# Design review: a minibinder against an Actinomycetota cupredoxin-like domain

The binder covered a surface built mostly from loops on a cupredoxin-like domain from Actinomycetota. Two methionines, a proline, a leucine and a tryptophan gave this surface a nonpolar character, alongside several acidic residues and an arginine.

Target sequence: MNLGLLARKPAGTDARANDVRVRVLDGYSPDTIRAQAGVPLRIVFRREESAPCSEQVVFPAFGRSATLPRDEDVAVDLLPSEPGVYEFTCRMGMLWGTLVVVPPREVPS

Starting binder, 78 residues in three helices: ERISFREIRRIFIRIIREAKRESRDPEQFRRNLREKMEEFNEVFEEFRRQGGSRAEFRELHREMAEEFKDFVDRVARQ

This is the structural model for those sequences.
């Protein structure tokens, strides 16, 4: 049997560009996320602790926040429009991470 | 002058202990902690601006996490 013949269907699930998983346990892992301006970004948080500070994640520059129940995947969808360096934090500001938004790839016209 | 990590930690531990003392259950502990942390927000933000590191804040977070877990475990045994 040649497994190469099964390549008719693309490998893997239908993952979005810039999908990023972040573990929340004594901080964010990873604590630096890269994204492209103008490209939808999905960050999936999984909180593995009960500490009160990490029960919420906040993206101040985007006016977004999310509650993170323990041991559940929670998606935060963003559309970063401007290149730059932004922070995301827990509710009480004890934990933080960095979102680095780079310019979009140039497309010849 | 700079706020030392030792001073910040002392304030933080006091806040946790006060919230714990005022609480009967974990949900009340969460609520009381949040209120006290908001009261001292400017002190913690100033420490962060002075160069308080992620590692230092992670240590404070670990202290909170341990105290919260100990409280939950103790209440569950009663």

The binder's second and third helices supplied most of the contacts. Nothing was tested at the bench: all structures and effects on binding were a model's predictions.

## Helices 2 and 3 along the target's loops

Step 1 was H61F, in helix 3, where the histidine had hydrogen-bonded to target Glu49 and rested against Ala51 and Leu95. The modelled interface improved, and this design became the baseline. Phe61 kept those neighbors and also reached target Asp26, Cys53, Ser54 and Met94. Broader packing by the nonpolar ring probably outweighed the lost hydrogen bond.

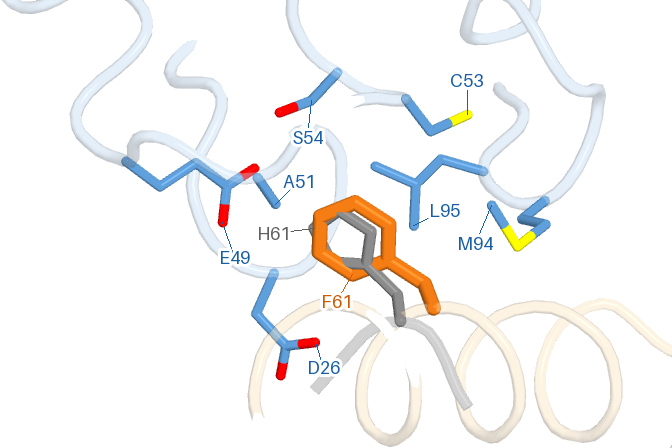
H61F, with the old side chain in gray, the new one in orange, and target residues including Glu49, Met94 and Leu95 in blue. The close-ups each come from a single predicted structure, whose polar contacts are dashed; only those that persist from model to model count as bonds in the text.

Step 2, M64E, replaced a helix 3 methionine that lay against target Pro52. The change was predicted to be severely damaging. The binder could no longer be placed reliably, perhaps because a carboxylate is costly to bury against a nonpolar ring.

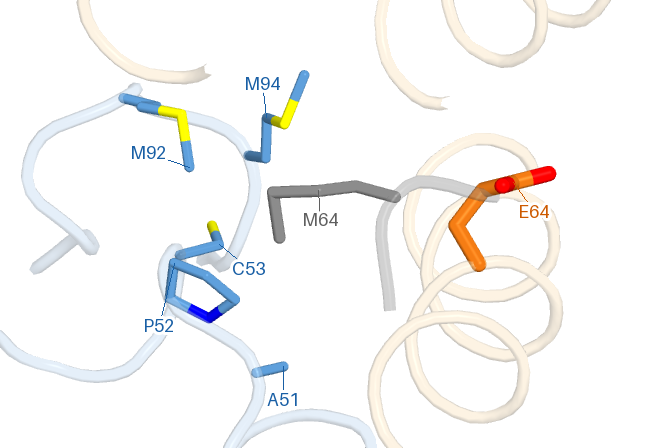
M64E near target Ala51, Pro52, Cys53, Met92 and Met94.

Step 3 made N41L at a helix 2 position with no steady hold on the target. Predicted affinity was lower. The leucine only grazed target Met92, while binder Glu38 gained a salt bridge to target Arg91. These contacts did not explain the decline.

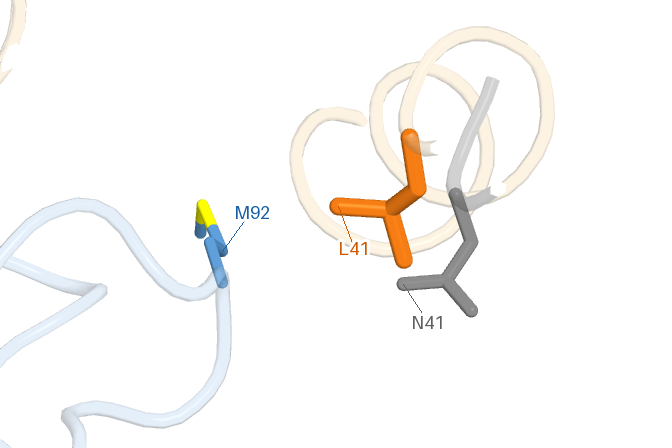
N41L beside target Met92.

Step 4 combined R54Q+M64E. Binder Arg54, in helix 3, had leaned on target Trp96 and hydrogen-bonded to Thr98, while binder Met64 touched target Pro52. The pair was computed to be highly unfavorable and gave no dependable binding geometry. Because M64E had done that alone, the effect of R54Q could not be separated.

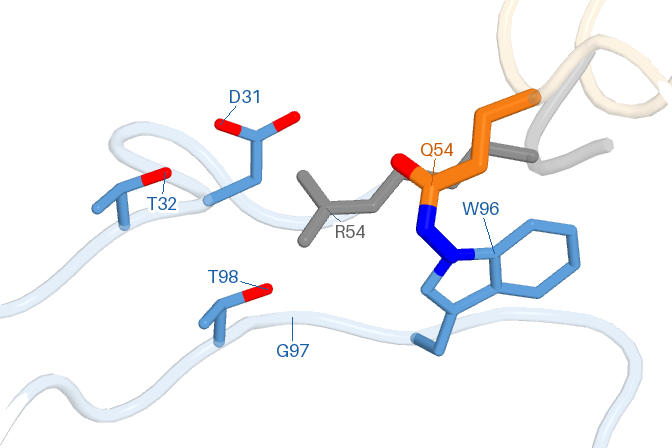
R54Q with target Asp31, Trp96 and Thr98.

Step 5 introduced L33F+S53H. Binder Leu33, in helix 2, had touched target Pro52 and Met92, whereas Ser53, in a binder loop, had no lasting contact. The pair was predicted to be advantageous, and both changes were carried forward. Phe33 kept the same partners and His53 gained none. Binder Phe29 now reached target Pro52 as binder Arg30 left it, and binder Arg48 engaged target Gly93 and the Met92 backbone. The larger ring plausibly filled the space better, though this step alone could not assign credit.

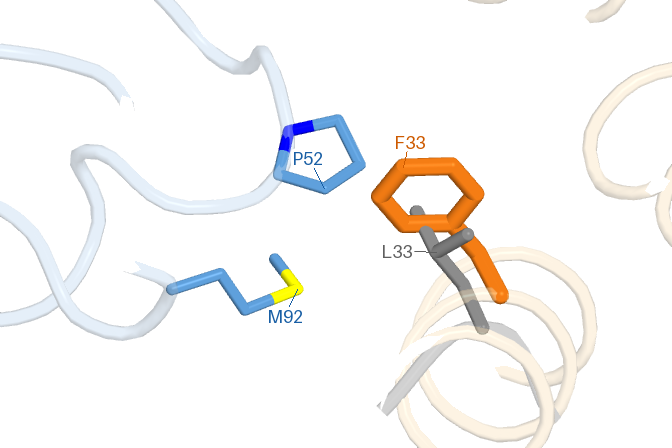
L33F against target Pro52 and Met92.

## The patch around target Pro52 and Met92

Step 6 applied M64E to the new baseline, in which the methionine touched target Ala51 and Pro52. The modelled interface deteriorated sharply. No reliable placement emerged, again suggesting that this patch accommodated charge poorly.

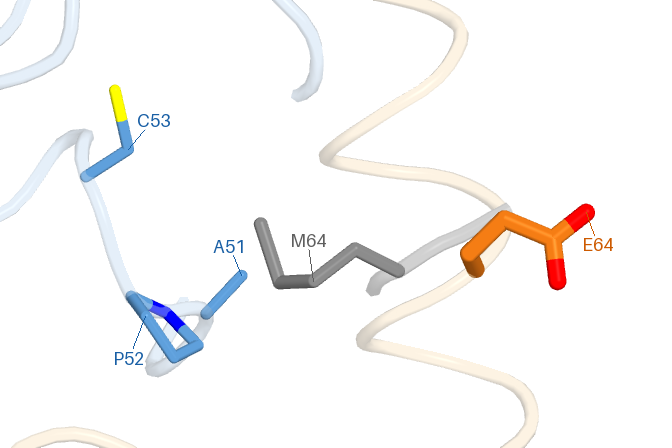
M64E overlaid on the earlier design's pose, with target Ala51, Pro52 and Cys53.

Step 7, H53T+M64E, changed the binder's loop histidine, which had no steady partner, and the methionine lying on target Ala51 and Pro52. Predicted affinity was far lower, and the binder's position was uncertain. M64E was enough to account for this, so little was learned about threonine.

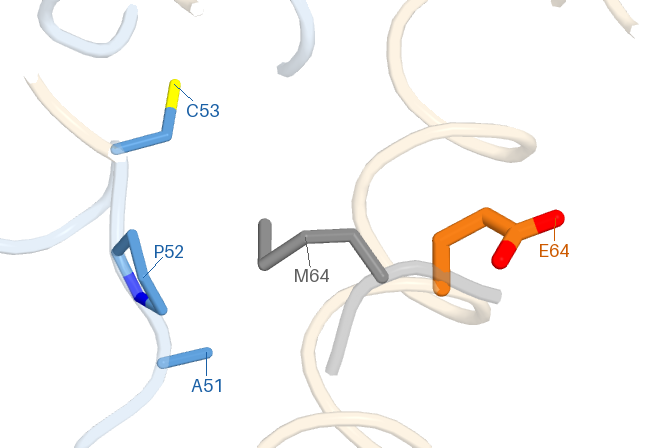
M64E superimposed on the earlier pose beside target Ala51, Pro52 and Cys53.

Step 8 returned to N41L, with the asparagine still lacking a consistent target contact. This time the change was computed to be strongly unfavorable, and no trustworthy complex formed. Asn41 may have mattered to the binder's own structure, but the contacts offered no explanation.

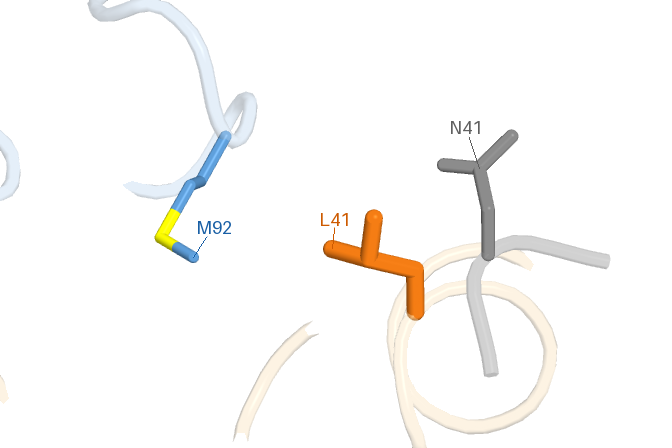
N41L and target Met92.

Step 9, F68Y, added a hydroxyl to a helix 3 ring that covered target Ser50, Ala51 and Pro52. The modelled interface deteriorated. Tyr68 retained only Pro52, and binder Arg30 lost its hydrogen bond to the target's Ser50 backbone. The hydroxyl may have been hard to accommodate without a polar partner.

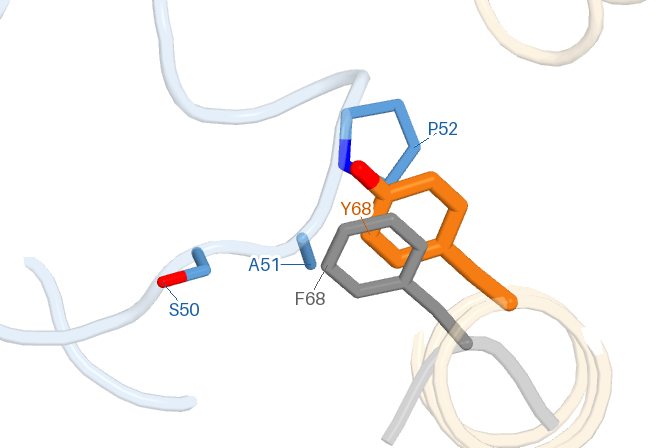
F68Y alongside target Ser50, Ala51 and Pro52.

Step 10, F33L, reverted the binder residue lying on target Pro52 and Met92 while leaving binder His53 in place. Predicted affinity was lower. Leucine touched both target residues, but binder Phe29 lost its contact with Pro52. This isolated a contribution from Phe33, probably through fuller packing and support for its neighbor.

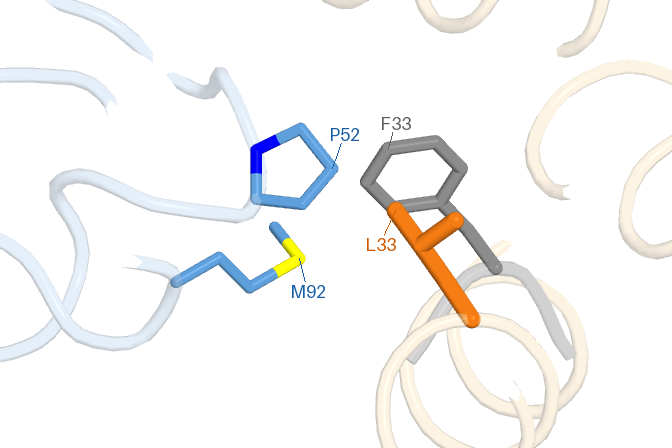
F33L next to target Pro52 and Met92.

Step 11 joined N41L+M64E, replacing an asparagine without steady contacts and the methionine on target Ala51 and Pro52. The combination was predicted to be very damaging. As with either change alone on this baseline, the binder could not be positioned with confidence.

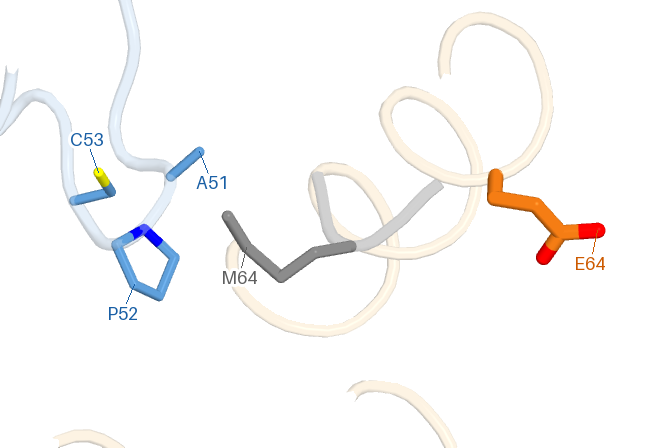
M64E placed on the earlier pose, near target Ala51, Pro52 and Cys53.

## Around target Trp96, Glu87 and Arg91

Step 12 made F57Y in helix 3, where the phenylalanine sat against target Met94 and Trp96. The change was computed to be unfavorable. Tyrosine kept both partners, so the contacts gave no clear cause. One possibility was the cost of drawing its hydroxyl out of water.

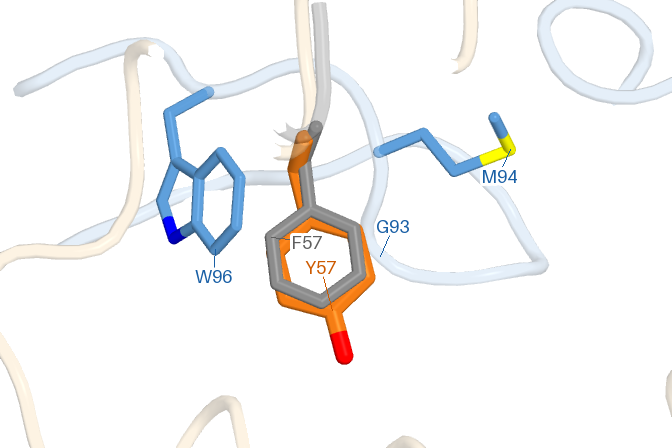
F57Y with target Gly93, Met94 and Trp96.

Step 13, R54E, reversed the charge of an arginine that by then formed a salt bridge with target Glu87, besides touching Trp96 and hydrogen-bonding to Thr98. Predicted affinity was much lower, with no reliable arrangement of the complex. Attraction to Glu87 had presumably become repulsion.

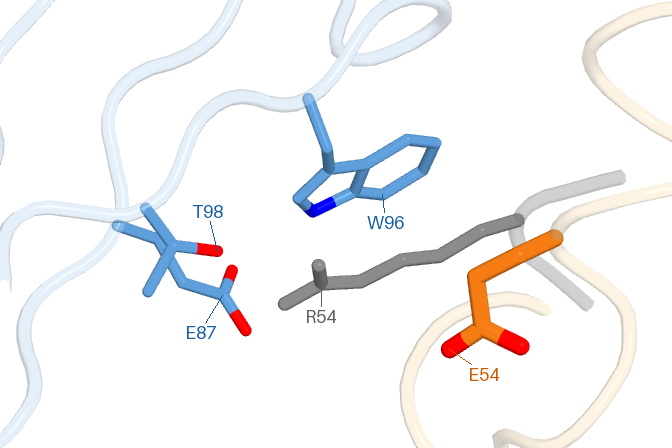
R54E overlaid on the earlier pose, with target Glu87, Trp96 and Thr98.

Step 14, R34L, replaced a helix 2 arginine that lay against target Arg91, itself positively charged. The modelled interface improved, and the change entered the baseline. Leu34 touched target Pro52 and Arg91, while binder Phe12 reached target Met92 and binder Leu60 reached target Met94. Trading repulsion for nonpolar packing was the likely benefit. It came even though binder Phe29 left Pro52, and binder Arg30 gave up its bond to target Ser50 and now lay near Arg91.

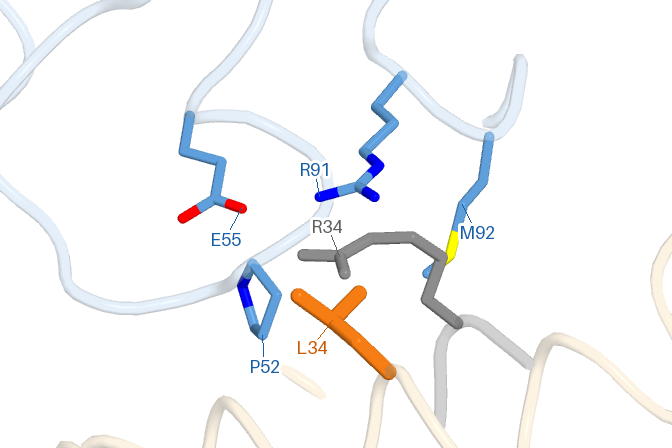
R34L among target Pro52, Glu55, Arg91 and Met92.

Step 15 tested R54Q alone, at the arginine that paired with target Glu87 and rested on Trp96. The change was predicted to be highly damaging. Glutamine kept the Trp96 contact but lost the salt bridge, and the contacts just gained by binder Phe12 and Leu60 disappeared. Together with R54E, this suggested that the position needed its positive charge.

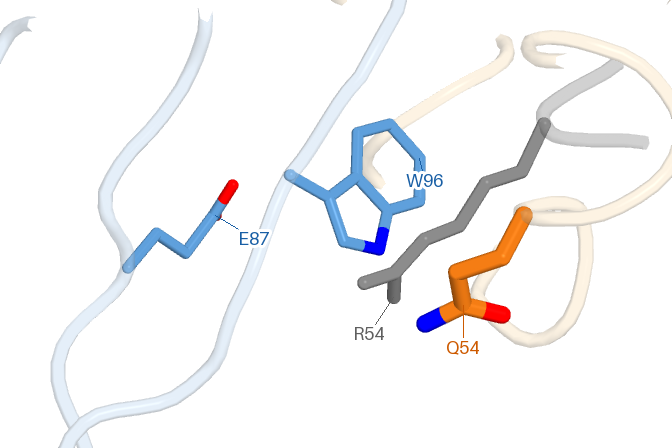
R54Q beside target Glu87 and Trp96.

## Along binder helix 3

Step 16 combined R54Q+F68Y. The arginine had engaged target Glu87 and Trp96, and the phenylalanine target Ser50 and Pro52. The modelled interface deteriorated greatly. Both new residues preserved the local packing, but the salt bridge was gone and binder Phe33 lost target Pro52 and Met92. Each change had been unfavorable separately, so both may have contributed.

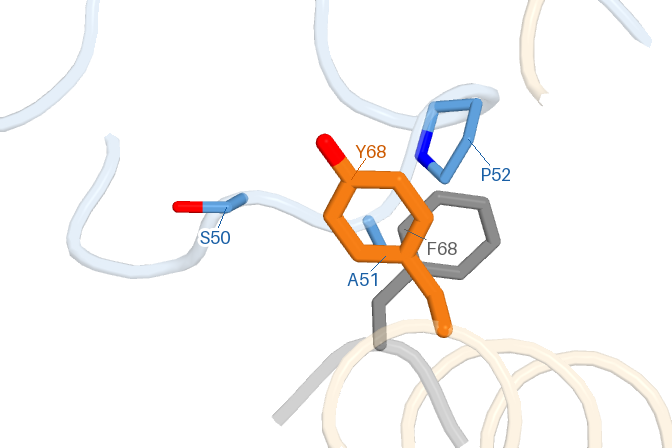
F68Y near target Ser50, Ala51 and Pro52.

Step 17 made M64E where the methionine now contacted target Pro52 and Cys53. It was computed to be very unfavorable. Here the glutamate could be placed: it touched target Ala51, Pro52 and Cys53 and hydrogen-bonded to the Cys53 backbone. That bond apparently could not repay the cost of burying a charge.

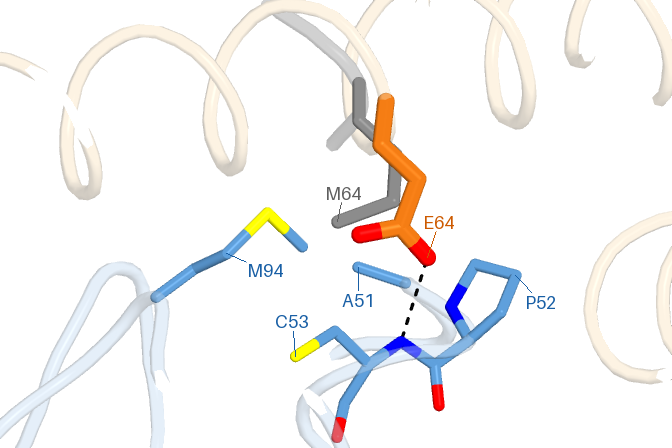
M64E with target Ala51, Pro52, Cys53 and Met94.

Step 18 tried F68Y by itself, on the ring touching target Ser50 and Pro52. Predicted affinity was far lower. Tyrosine kept both partners, but binder Phe12 lost target Met92 and binder Leu60 lost target Met94, while binder Leu34 and Met64 gained contacts. The hydroxyl may have shifted how the binder sat, though the local contacts did not explain so large a loss.

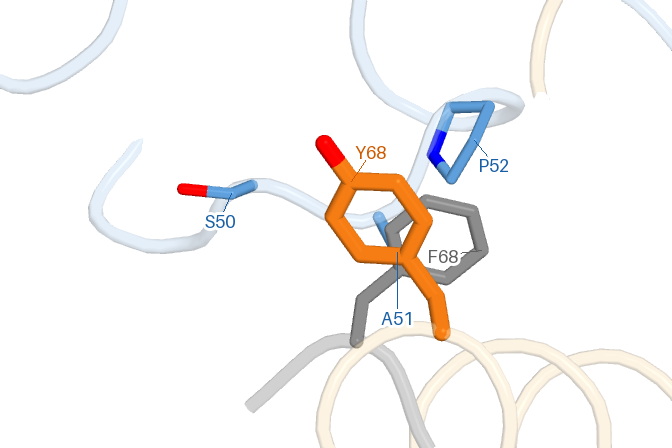
F68Y against target Ser50, Ala51 and Pro52.

## The whole interface

The best design came from step 14 and carried L33F+R34L+S53H+H61F. Its interface was modelled with confidence, and its predicted affinity was far higher than that of the starting binder.

Final sequence: ERISFREIRRIFIRIIREAKRESRDPEQFRRNFLEKMEEFNEVFEEFRRQGGHRAEFRELFREMAEEFKDFVDRVARQ

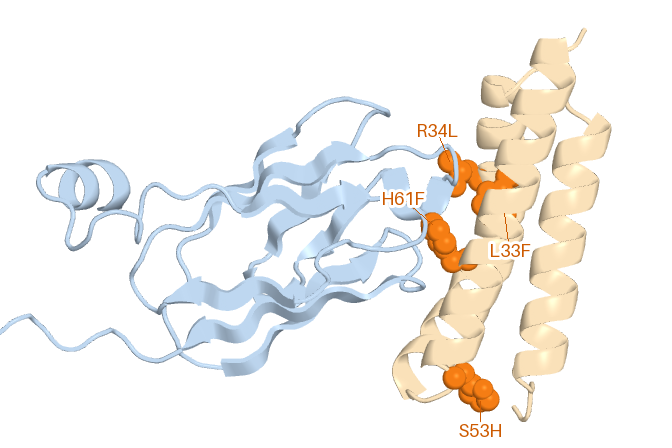
The final complex, with the target in pale blue, the binder in pale orange and the side chains that differ from the start as orange spheres.

The predictions favored a nonpolar binder face over target Pro52, Met92, Met94 and Leu95. On the binder, that meant phenylalanine at 33, 57, 61 and 68, methionine at 64, and leucine at 34 opposite target Arg91. They also favored arginine at binder position 54, within reach of target Glu87. Salt bridges from binder Arg30 to target Glu55, and from binder Arg58 and Arg62 to target Asp26, accompanied this face but were never varied, and binder His53 had no demonstrated benefit of its own.

The binder changes to avoid, according to the predictions, were glutamate at 64, loss of the positive charge at 54, tyrosine at 57 or 68, and leucine at 41. Arginine at 34 and the smaller leucine at 33 were also computed to be the weaker choices.